Fitting a nanobody to an ASCH domain protein

An exposed tryptophan flanked by prolines poses a chemical problem for a binder. The rings offer nonpolar surface to bury, but nearby charges and backbone groups need new partners if they are to give up their water. The target here, an ASCH domain-containing protein from flowering plants (Mesangiospermae), presents such a site to a 116-residue nanobody.

Target sequence: MHQPWASLLVHGIKRVEGRSWPSPITGRLWIHAASKVPDPDTIKAMEDFYREIYALNGITQIEFPDHYPVSRLLGCVEVVGCVRSQELVCWEDVPESVRLEGLTDFCWLCENPQKLVVPFEMRGYQGVYNLERRIYDGAVRGLSPIQGPLPVKFPLPDPRDPFSLKPGSLTFGSSKSAVQKNPKCYSSNSRGSSCSYSVFKERP

Starting nanobody: EVQLVESGGGLVQPGRSLTLSCAASGFTISIRPMGWYRQAPGKQRELVAAIVYGATFYADSVKGRFTISRDNAKNSIYLQMNSLRPEDTALYYCAAELGDQFDEYWGQGTQVTVSS

Predicted complex (target, then binder):
């Protein structure tokens, strides 16, 4: 994952990863910062974006990362599901700032950010792949939970099925309610603005 | 120069099959997220099928009839479309994510028309 989005995600500031495709996984997603040094103007633009959307939830003080490291394993998040942007916009059970993060066709929903106390250098590979066992064991011991400015718990459509948050899973109940309560829920989808990234899939 | 070139579209009768091809140039497809979108006249563009880091996804409307595949040696992806229906009539686009920021590349599309 490119900076600044990699650090924003593991710090719990970014809670939605926008993509043109559904999430290939549910569960722990390790976040590796790619080697590309982020443009300072891009960092400023993204920090300003998060300031604006969090302000809609009454949050005016955000501690952004002091540094945006590259070529390092930063931490992990839990992908709890994937929904369409049209579903997310209408999802009144989540904060407005979260709904505004859905800028692409598919929204990967991220919870429980954890940061490595000491990020460590490693090569990133494109795609989702398993961490080597030795790296995994050391990384898990080095994790510290992070609480973002407004932590989010995404409600499951079926509380008994941890995989029930899928594209289309919210359309049944929200579509009719959204028409009655919020006409914006029928606006067209947003354009892709997500970053490219390298990810490591955890396998138990 | 990055290019995605679709081919294999055409006019076919209901119940027949087509294979779409998407040849990539200017980058190696490898394990990158790639897939097929379609857009019928007056409709919103929809994801038909995708390969995302080794996982495959299908729209419910095509599941069991369409199969996406990737051939890294030919730097191409394919969409095998079986048991075609009139509602499959659309312009089919190949798309790829290059893993650099939010750069997505789209082909020009290939028309598929299913009619008696």
């Amino acid at each position: 994952m490119h900076q600044p989005w990699a650090s924003l995600l593991v710090h719990g500031i970014k809670r939605v990863e926008g993509r043109s495709w559904p999430s290939p996984i549910t569960g722990r997603l390790w976040i590796h910062a790619a080697s590309k040094v982020p443009d300072p103007d891009t960092i400023k633009a993204m920090e300003d974006f998060y300031r604006e959307i969090y302000a809609l939830n009454g949050i005016t003080q955000i501690e952004f990362p002091d540094h945006y490291p590259v070529s390092r394993l930063l931490g992990c998040v839990e992908v709890v599901g994937c929904v369409r942007s049209q579903e997310l916009v209408c999802w009144e059970d989540v904060p407005e700032s979260v709904r505004l993060e859905g800028l692409t066709d598919f929204c990967w929903l991220c919870e429980n950010p954890q940061k490595l106390v000491v990020p460590f250098e490693m090569r990133g590979y494109q795609g989702v792949y398993n961490l080597e066992r030795r790296i995994y064991d050391g990384a898990v011991r080095g994790l510290s939970p992070i609480q973002g400015p407004l932590p989010v718990k995404f409600p499951l459509p079926d509380p008994r099925d941890p995989f029930s948050l899928k594209p289309g899973s919210l359309t049944f109940g929200s579509s009719k309610s959204a028409v009655q309560k919020n006409p914006k829920c029928y606006s067209s989808n947003s354009r892709g603005s997500s970053c490219s990234y390298s990810v490591f899939k955890e396998r138990p | 120069e990055v290019q995605l070139v679709e081919s294999g579209g055409g006019l076919v009768q209901p119940g027949r099959s087509l294979t779409l091809s998407c040849a990539a140039s200017g980058f190696t497809i490898s394990i990158r997220p790639m897939g097929w979108y379609r857009q019928a006249p007056g409709k919103q563009r929809e994801l038909v099928a995708a390969i995302v880091y080794g996982a495959t996804f299908y729209a419910d409307s095509v599941k069991g009839r369409f199969t996406i595949s990737r051939d890294n040696a030919k730097n191409s992806i394919y969409l095998q479309m079986n048991s075609l229906r009139p509602e499959d009539t659309a312009l089919y686009y190949c798309a790829a994510e290059l893993g650099d920021q939010f750069d997505e590349y789209w082909g020009q599309g290939t028309q598929v028309t299913v009619s008696s």

Residues are numbered sequentially along each chain, without an antibody numbering scheme. All structures and outcomes are model predictions, untested by experiment.

At the start, binder residues P33, Y37, L47, V52, A95 and E97 surround target W21. Binder E97 also forms a salt bridge with target R19, while binder Y37 hydrogen bonds to target D105 and the backbone of target S20. Each variant mutates the best nanobody so far, called the reference, and is compared with it.

1. With a budget only for variants that improve binding, does R32L qualify, replacing a CDR1 arginine that just grazes target Q126? It doesn't; predicted binding is about flat, and the reference stays. Leucine also only grazes target Q126, while the pose shifts and binder E97 gains a hydrogen bond to target W21. Such a marginal contact probably makes little use of either side chain.

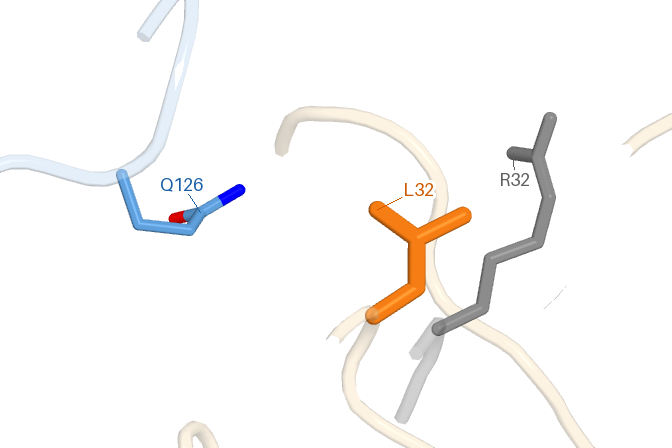
R32L beside target Q126, with the old side chain in gray, the new one in orange and the target in blue. In every panel, a dashed line is a polar contact in that particular model; the description keeps to bonds found in a majority of the models.

2. Does F57L damage the interface, given that this CDR2 phenylalanine lies against target P22, S23 and P24? No, binding likely holds, though the mutation is not kept. In a shifted pose, leucine meets target P22 and V199. Binder L47 gains contact with target Y197 and binder I31 with target Y125, while binder A55 leaves target P24. These gains and losses may roughly cancel.

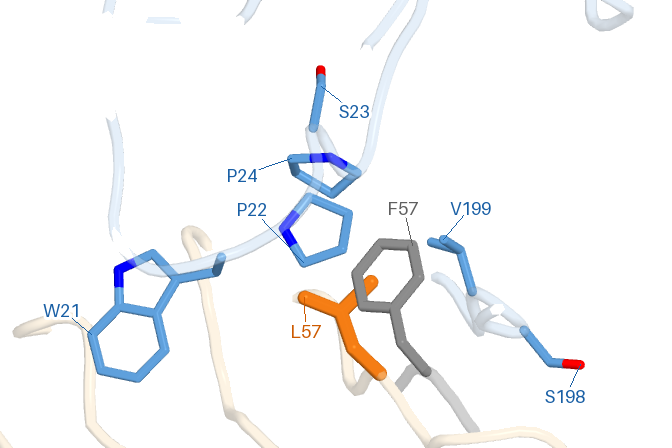
F57L with target P22, S23, P24 and V199.

3. Imagine a binder that differs from the reference only by M34P in CDR1 and G99N in CDR3, where the old residues brush target W21 and Q126, respectively. How does its affinity compare? Predicted affinity is far lower, and the pair is dropped. The model cannot place this variant reliably. Proline may disrupt backbone hydrogen bonding, or asparagine may restrict a turn that needs glycine, but their effects cannot be separated.

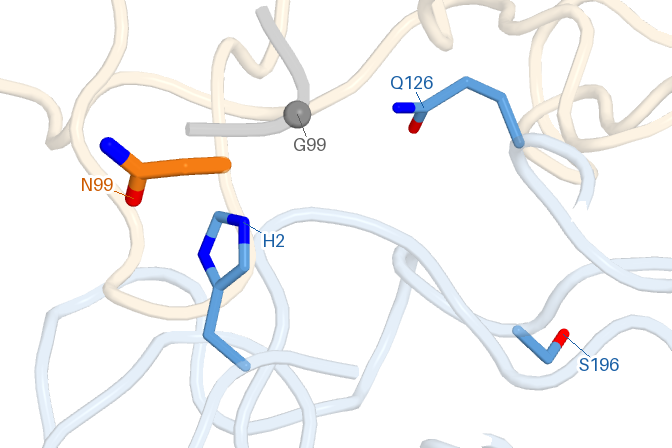
G99N with target H2, Q126 and S196.

4. Binder Y53, in CDR2, rests against target G127 and V128. Does Y53D earn a place among variants that improve binding? It doesn't; predicted binding falls sharply, so tyrosine stays. No dependable structure emerges. Aspartate removes a broad ring and introduces a charge that is costly to bury, which probably suits this uncharged patch poorly.

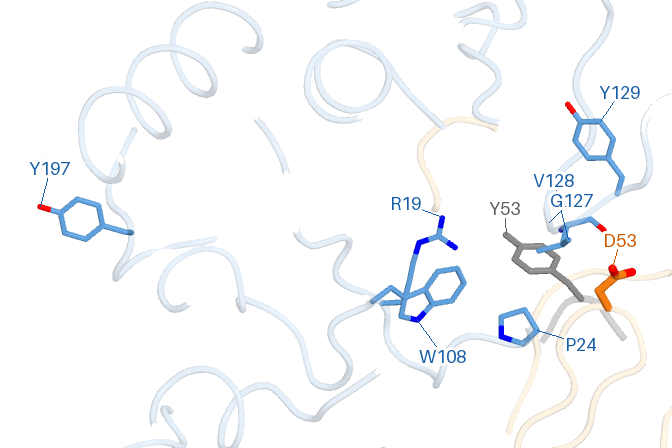
Y53D with target P24, W108, G127, V128 and Y129.

5. Can you tell whether G35E harms the interface, at a CDR1 glycine in faint contact with target W21? Yes, binding likely suffers badly, and the variant is set aside. Its bound arrangement is uncertain. Glycine's lack of a side chain may leave room for the target's tryptophan, whereas glutamate would add both bulk and charge beside that ring.

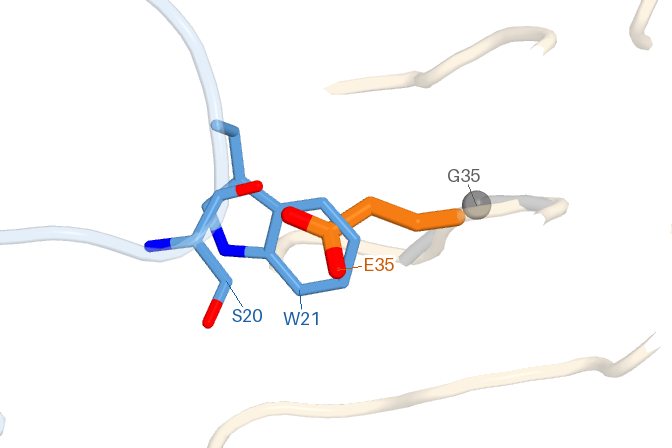
G35E laid onto the reference's pose, with target S20 and W21.

6. Suppose the only mutation is A55I, at a CDR2 alanine that touches target P24. How does affinity compare? Predicted affinity is much higher, and this variant becomes the reference. Isoleucine keeps target P24 and reaches target K201. The pose shifts, adding a hydrogen bond from binder R32 to target Q126, a backbone hydrogen bond between binder L47 and target Y197, and packing between binder Y37 and target D105. The larger nonpolar side chain plausibly fills spare space and helps the nanobody settle.

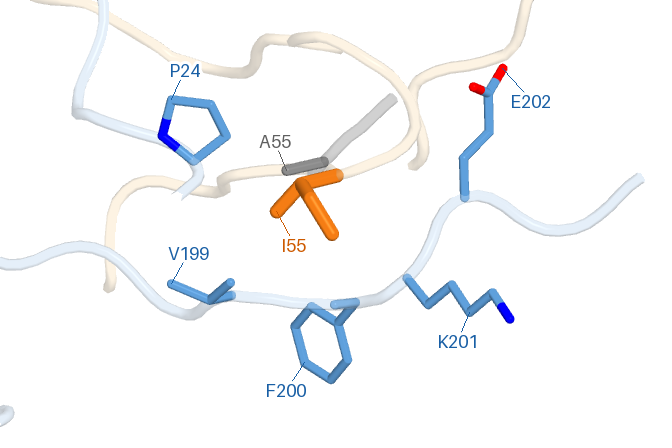
A55I with target P24, V199, F200, K201 and E202.

7. With I55 in place, binder F57 contacts target P22, P24 and V199. Is F57L worth paying for in this setting? It isn't; predicted binding goes down, and phenylalanine stays. Leucine holds target P22 and V199 but loses P24. New packing of binder R32 against target Q126 and binder I55 against target V199 apparently fails to compensate. The same mutation is neutral in variant 2, perhaps because there it brings a bond to target Y197 that this reference already has.

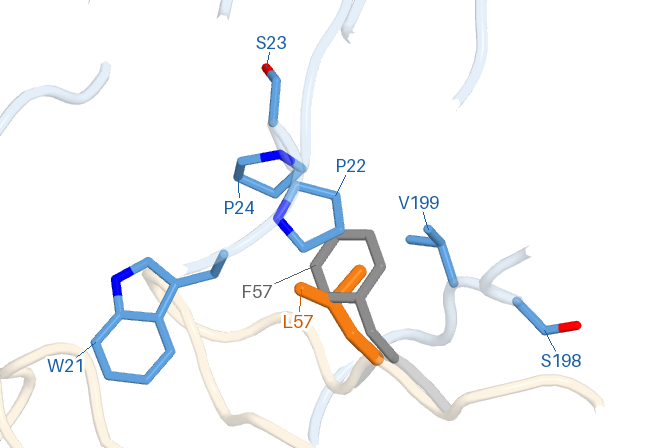
F57L with target W21, P22, P24 and V199.

8. Binder Y53 lies against target G127 and V128, and binder F57 against target P22, P24 and V199. Do Y53F and F57Y together damage the interface? Yes, binding likely suffers greatly, and neither is kept. The model finds no convincing placement. One ring loses a hydroxyl and the other gains one, so a lost polar interaction or an awkwardly buried oxygen could be responsible.

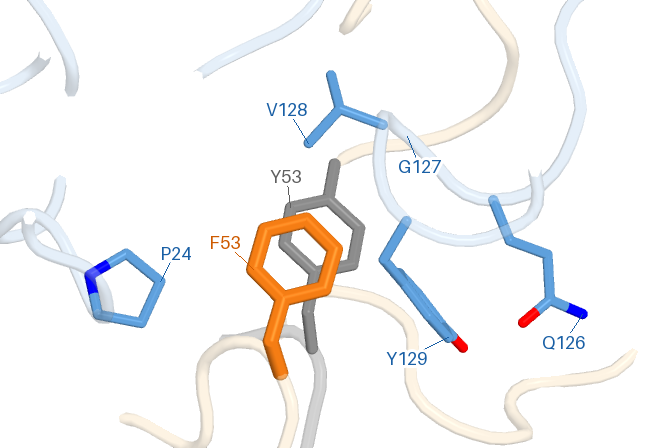
Y53F with target P24, Q126, G127, V128 and Y129.

9. Picture the reference with only I31N, at a CDR1 position that has no consistent contact with the target. Where does its affinity fall in comparison? It is predicted to be higher, and N31 joins I55 in the reference. Asparagine makes no lasting contact either, so the contacts do not explain the gain. A polar residue may simply suit this part of the loop.

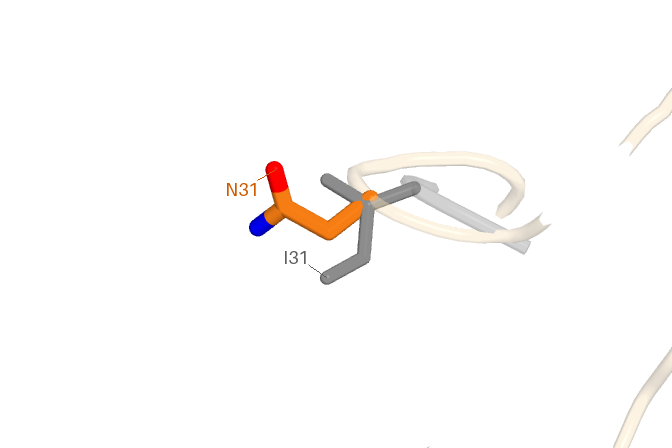
I31N, with no target residue near enough to be drawn.

10. Binder A59, in CDR2, sits against target Y197. If only improvements are affordable, does A59D make the cut? It doesn't; predicted binding drops steeply, and alanine remains. The pose shifts, leaving aspartate only skimming target R84. Binder L47 loses its packing and backbone hydrogen bond with target Y197, and binder R45 loses its salt bridge to target D105. A charge against the aromatic ring probably unsettles this whole side of the interface.

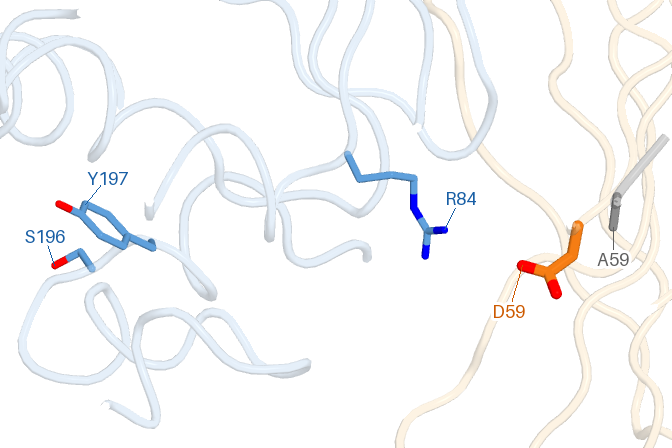
A59D with target R84, S196 and Y197.

11. Does V52I hurt the interface, where the CDR2 valine nestles against target W21 and P24? Yes, binding is expected to suffer severely, so valine stays. There is no trustworthy pose to inspect. Isoleucine is just one methylene larger, which suggests that the space beside these target rings is tightly fitted.

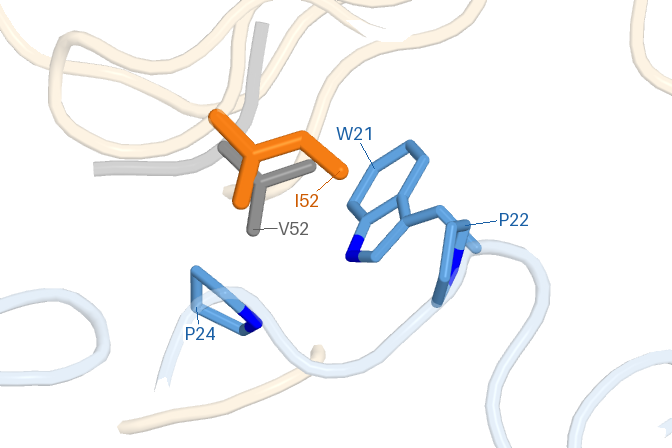
V52I with target W21, P22 and P24.

12. Binder Y58 shares a backbone hydrogen bond with target S198 and leans on target F200. Binder E97 lies against target R19 and W21, with a salt bridge to the first and a hydrogen bond to the second. How does affinity compare after Y58L and E97F? It is predicted to be far lower, and the reference stands. The complex is too uncertain to read. Phenylalanine cannot replace glutamate's polar bonds, and leucine may cover target F200 less well, but neither mutation can be blamed alone.

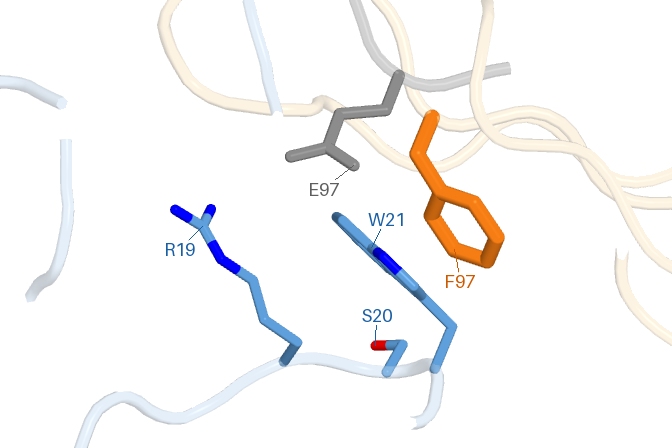
E97F with target R19, S20 and W21.

13. Binder Y53 now contacts target Q126, G127 and V128, hydrogen bonding to the G127 backbone, while binder D100 in CDR3 touches and hydrogen bonds to target H2. Does Y53W with D100G qualify as an improvement? It qualifies; predicted binding goes up, and both enter the reference. Tryptophan spreads across target P24, L29, W108, G127 and Y129, while glycine gives up target H2 and just reaches target R19. In the framework, binder E46 gains contacts with target S193 and S194, and binder D60 a hydrogen bond to target S196. Greater nonpolar burial by the larger ring is a plausible cause, although glycine's flexibility could also contribute.

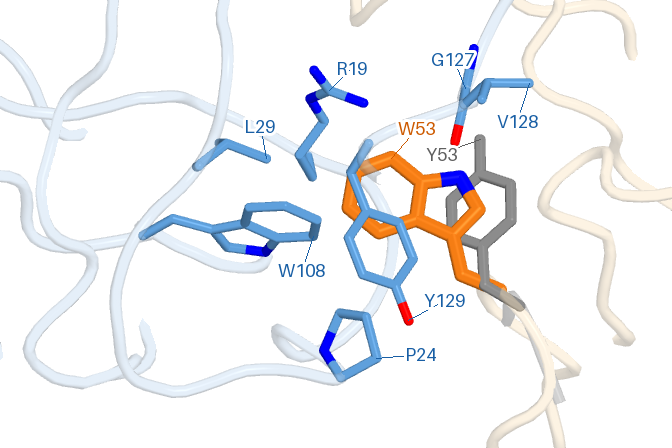
Y53W with target P24, L29, W108, G127 and Y129.

14. Binder R32 rests on target Q126, and binder A50 on target W21. Do R32K and A50L together impair the interface? Yes, binding likely suffers heavily, and both are discarded. The model settles on no reliable arrangement. Leucine may crowd the target's tryptophan, but the change from arginine to lysine could matter too.

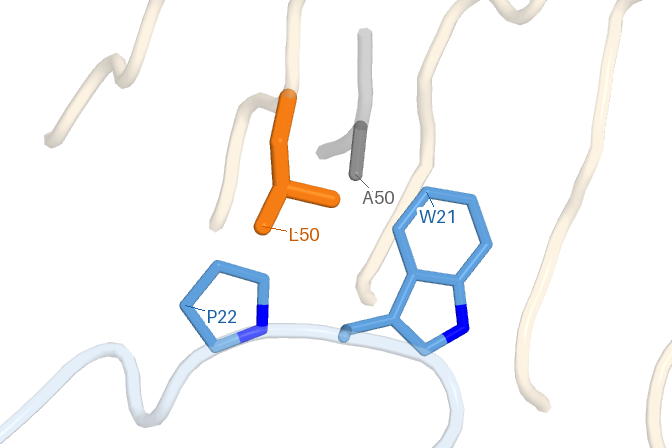
A50L with target W21 and P22.

15. Consider a binder differing only by F102I, at a CDR3 phenylalanine that meets target W5. How does its affinity compare? Predicted affinity is roughly unchanged, and the reference stays. Isoleucine touches target W5 and H2, while the framework contacts gained in variant 13 disappear. A nonaromatic hydrophobic side chain seems able to serve here.

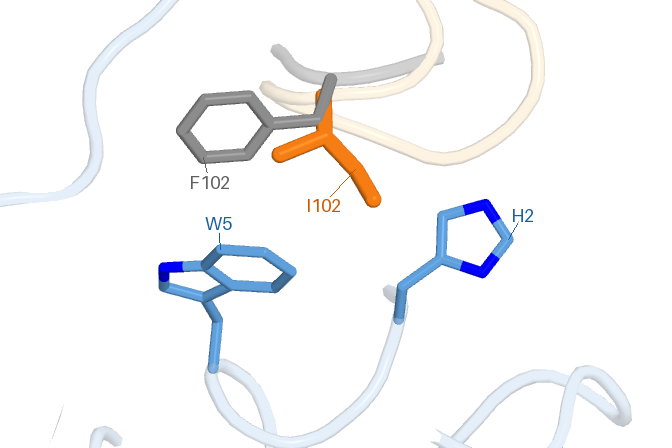
F102I with target H2 and W5.

16. Binder F57 now spans target P22, P24, Y197 and V199. Does F57Y alone merit a share of the budget? It doesn't; predicted binding decreases, and phenylalanine is retained. The pose shifts and tyrosine keeps only target P22. Binder E46 loses target S193 and S194, and binder L47 loses its backbone hydrogen bond to target Y197. The hydroxyl probably fits poorly in this largely nonpolar patch, which may also account for part of variant 8's decline.

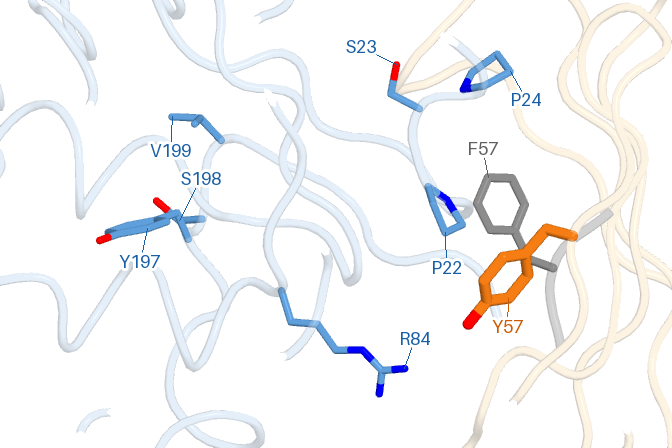
F57Y with target P22, P24, Y197 and V199.

17. In CDR3, binder G99 lightly brushes target M1 and H2, while binder Q101 contacts target G18 and T104 and hydrogen bonds to the G18 backbone. Do G99D and Q101G damage the interface? No, binding likely holds, though the pair is not adopted. Aspartate and binder F102 both gain contact with target H2, glycine only grazes target R19, and binder D60 loses a hydrogen bond to target S196. The new contacts may offset those given up.

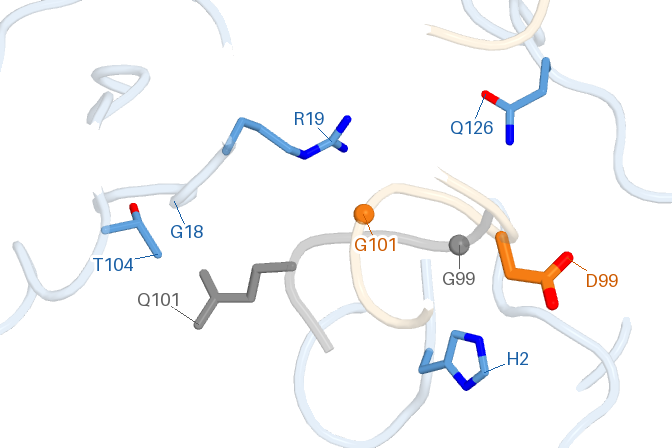
Q101G and G99D with target H2, G18, R19, T104 and Q126.

The best design overall is variant 13, which carries I31N, Y53W, A55I and D100G. It is predicted to bind far better than the starting nanobody, and its interface is modelled with confidence.

Final nanobody: EVQLVESGGGLVQPGRSLTLSCAASGFTISNRPMGWYRQAPGKQRELVAAIVWGITFYADSVKGRFTISRDNAKNSIYLQMNSLRPEDTALYYCAAELGGQFDEYWGQGTQVTVSS

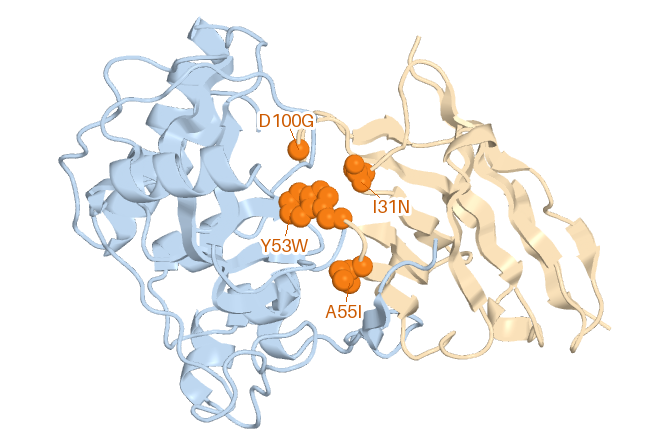
The whole final complex, with the target in pale blue, the binder in pale orange and the side chains that differ from the start as orange spheres.

The predictions favor a close fit around target W21, formed by binder P33, L47, A50, V52 and A95, with glycine at binder position 35. Polar partners border this core: binder E97 pairs with target R19 and W21, and binder Y37 and R45 with target D105. Binder G54, T56, Y58 and D60 make backbone hydrogen bonds along the target stretch from S196 to E202.

Around target P24, the predictions favor substantial nonpolar side chains in CDR2: isoleucine at 55, phenylalanine at 57 and tryptophan at 53, the last tested only together with G100. They also prefer asparagine to isoleucine at binder position 31, while the substitutions in variants 1, 15 and 17 make little difference. The binder changes to avoid are negative charge at 35, 53 or 59, extra bulk at 52 and possibly 50, and leucine or tyrosine at 57.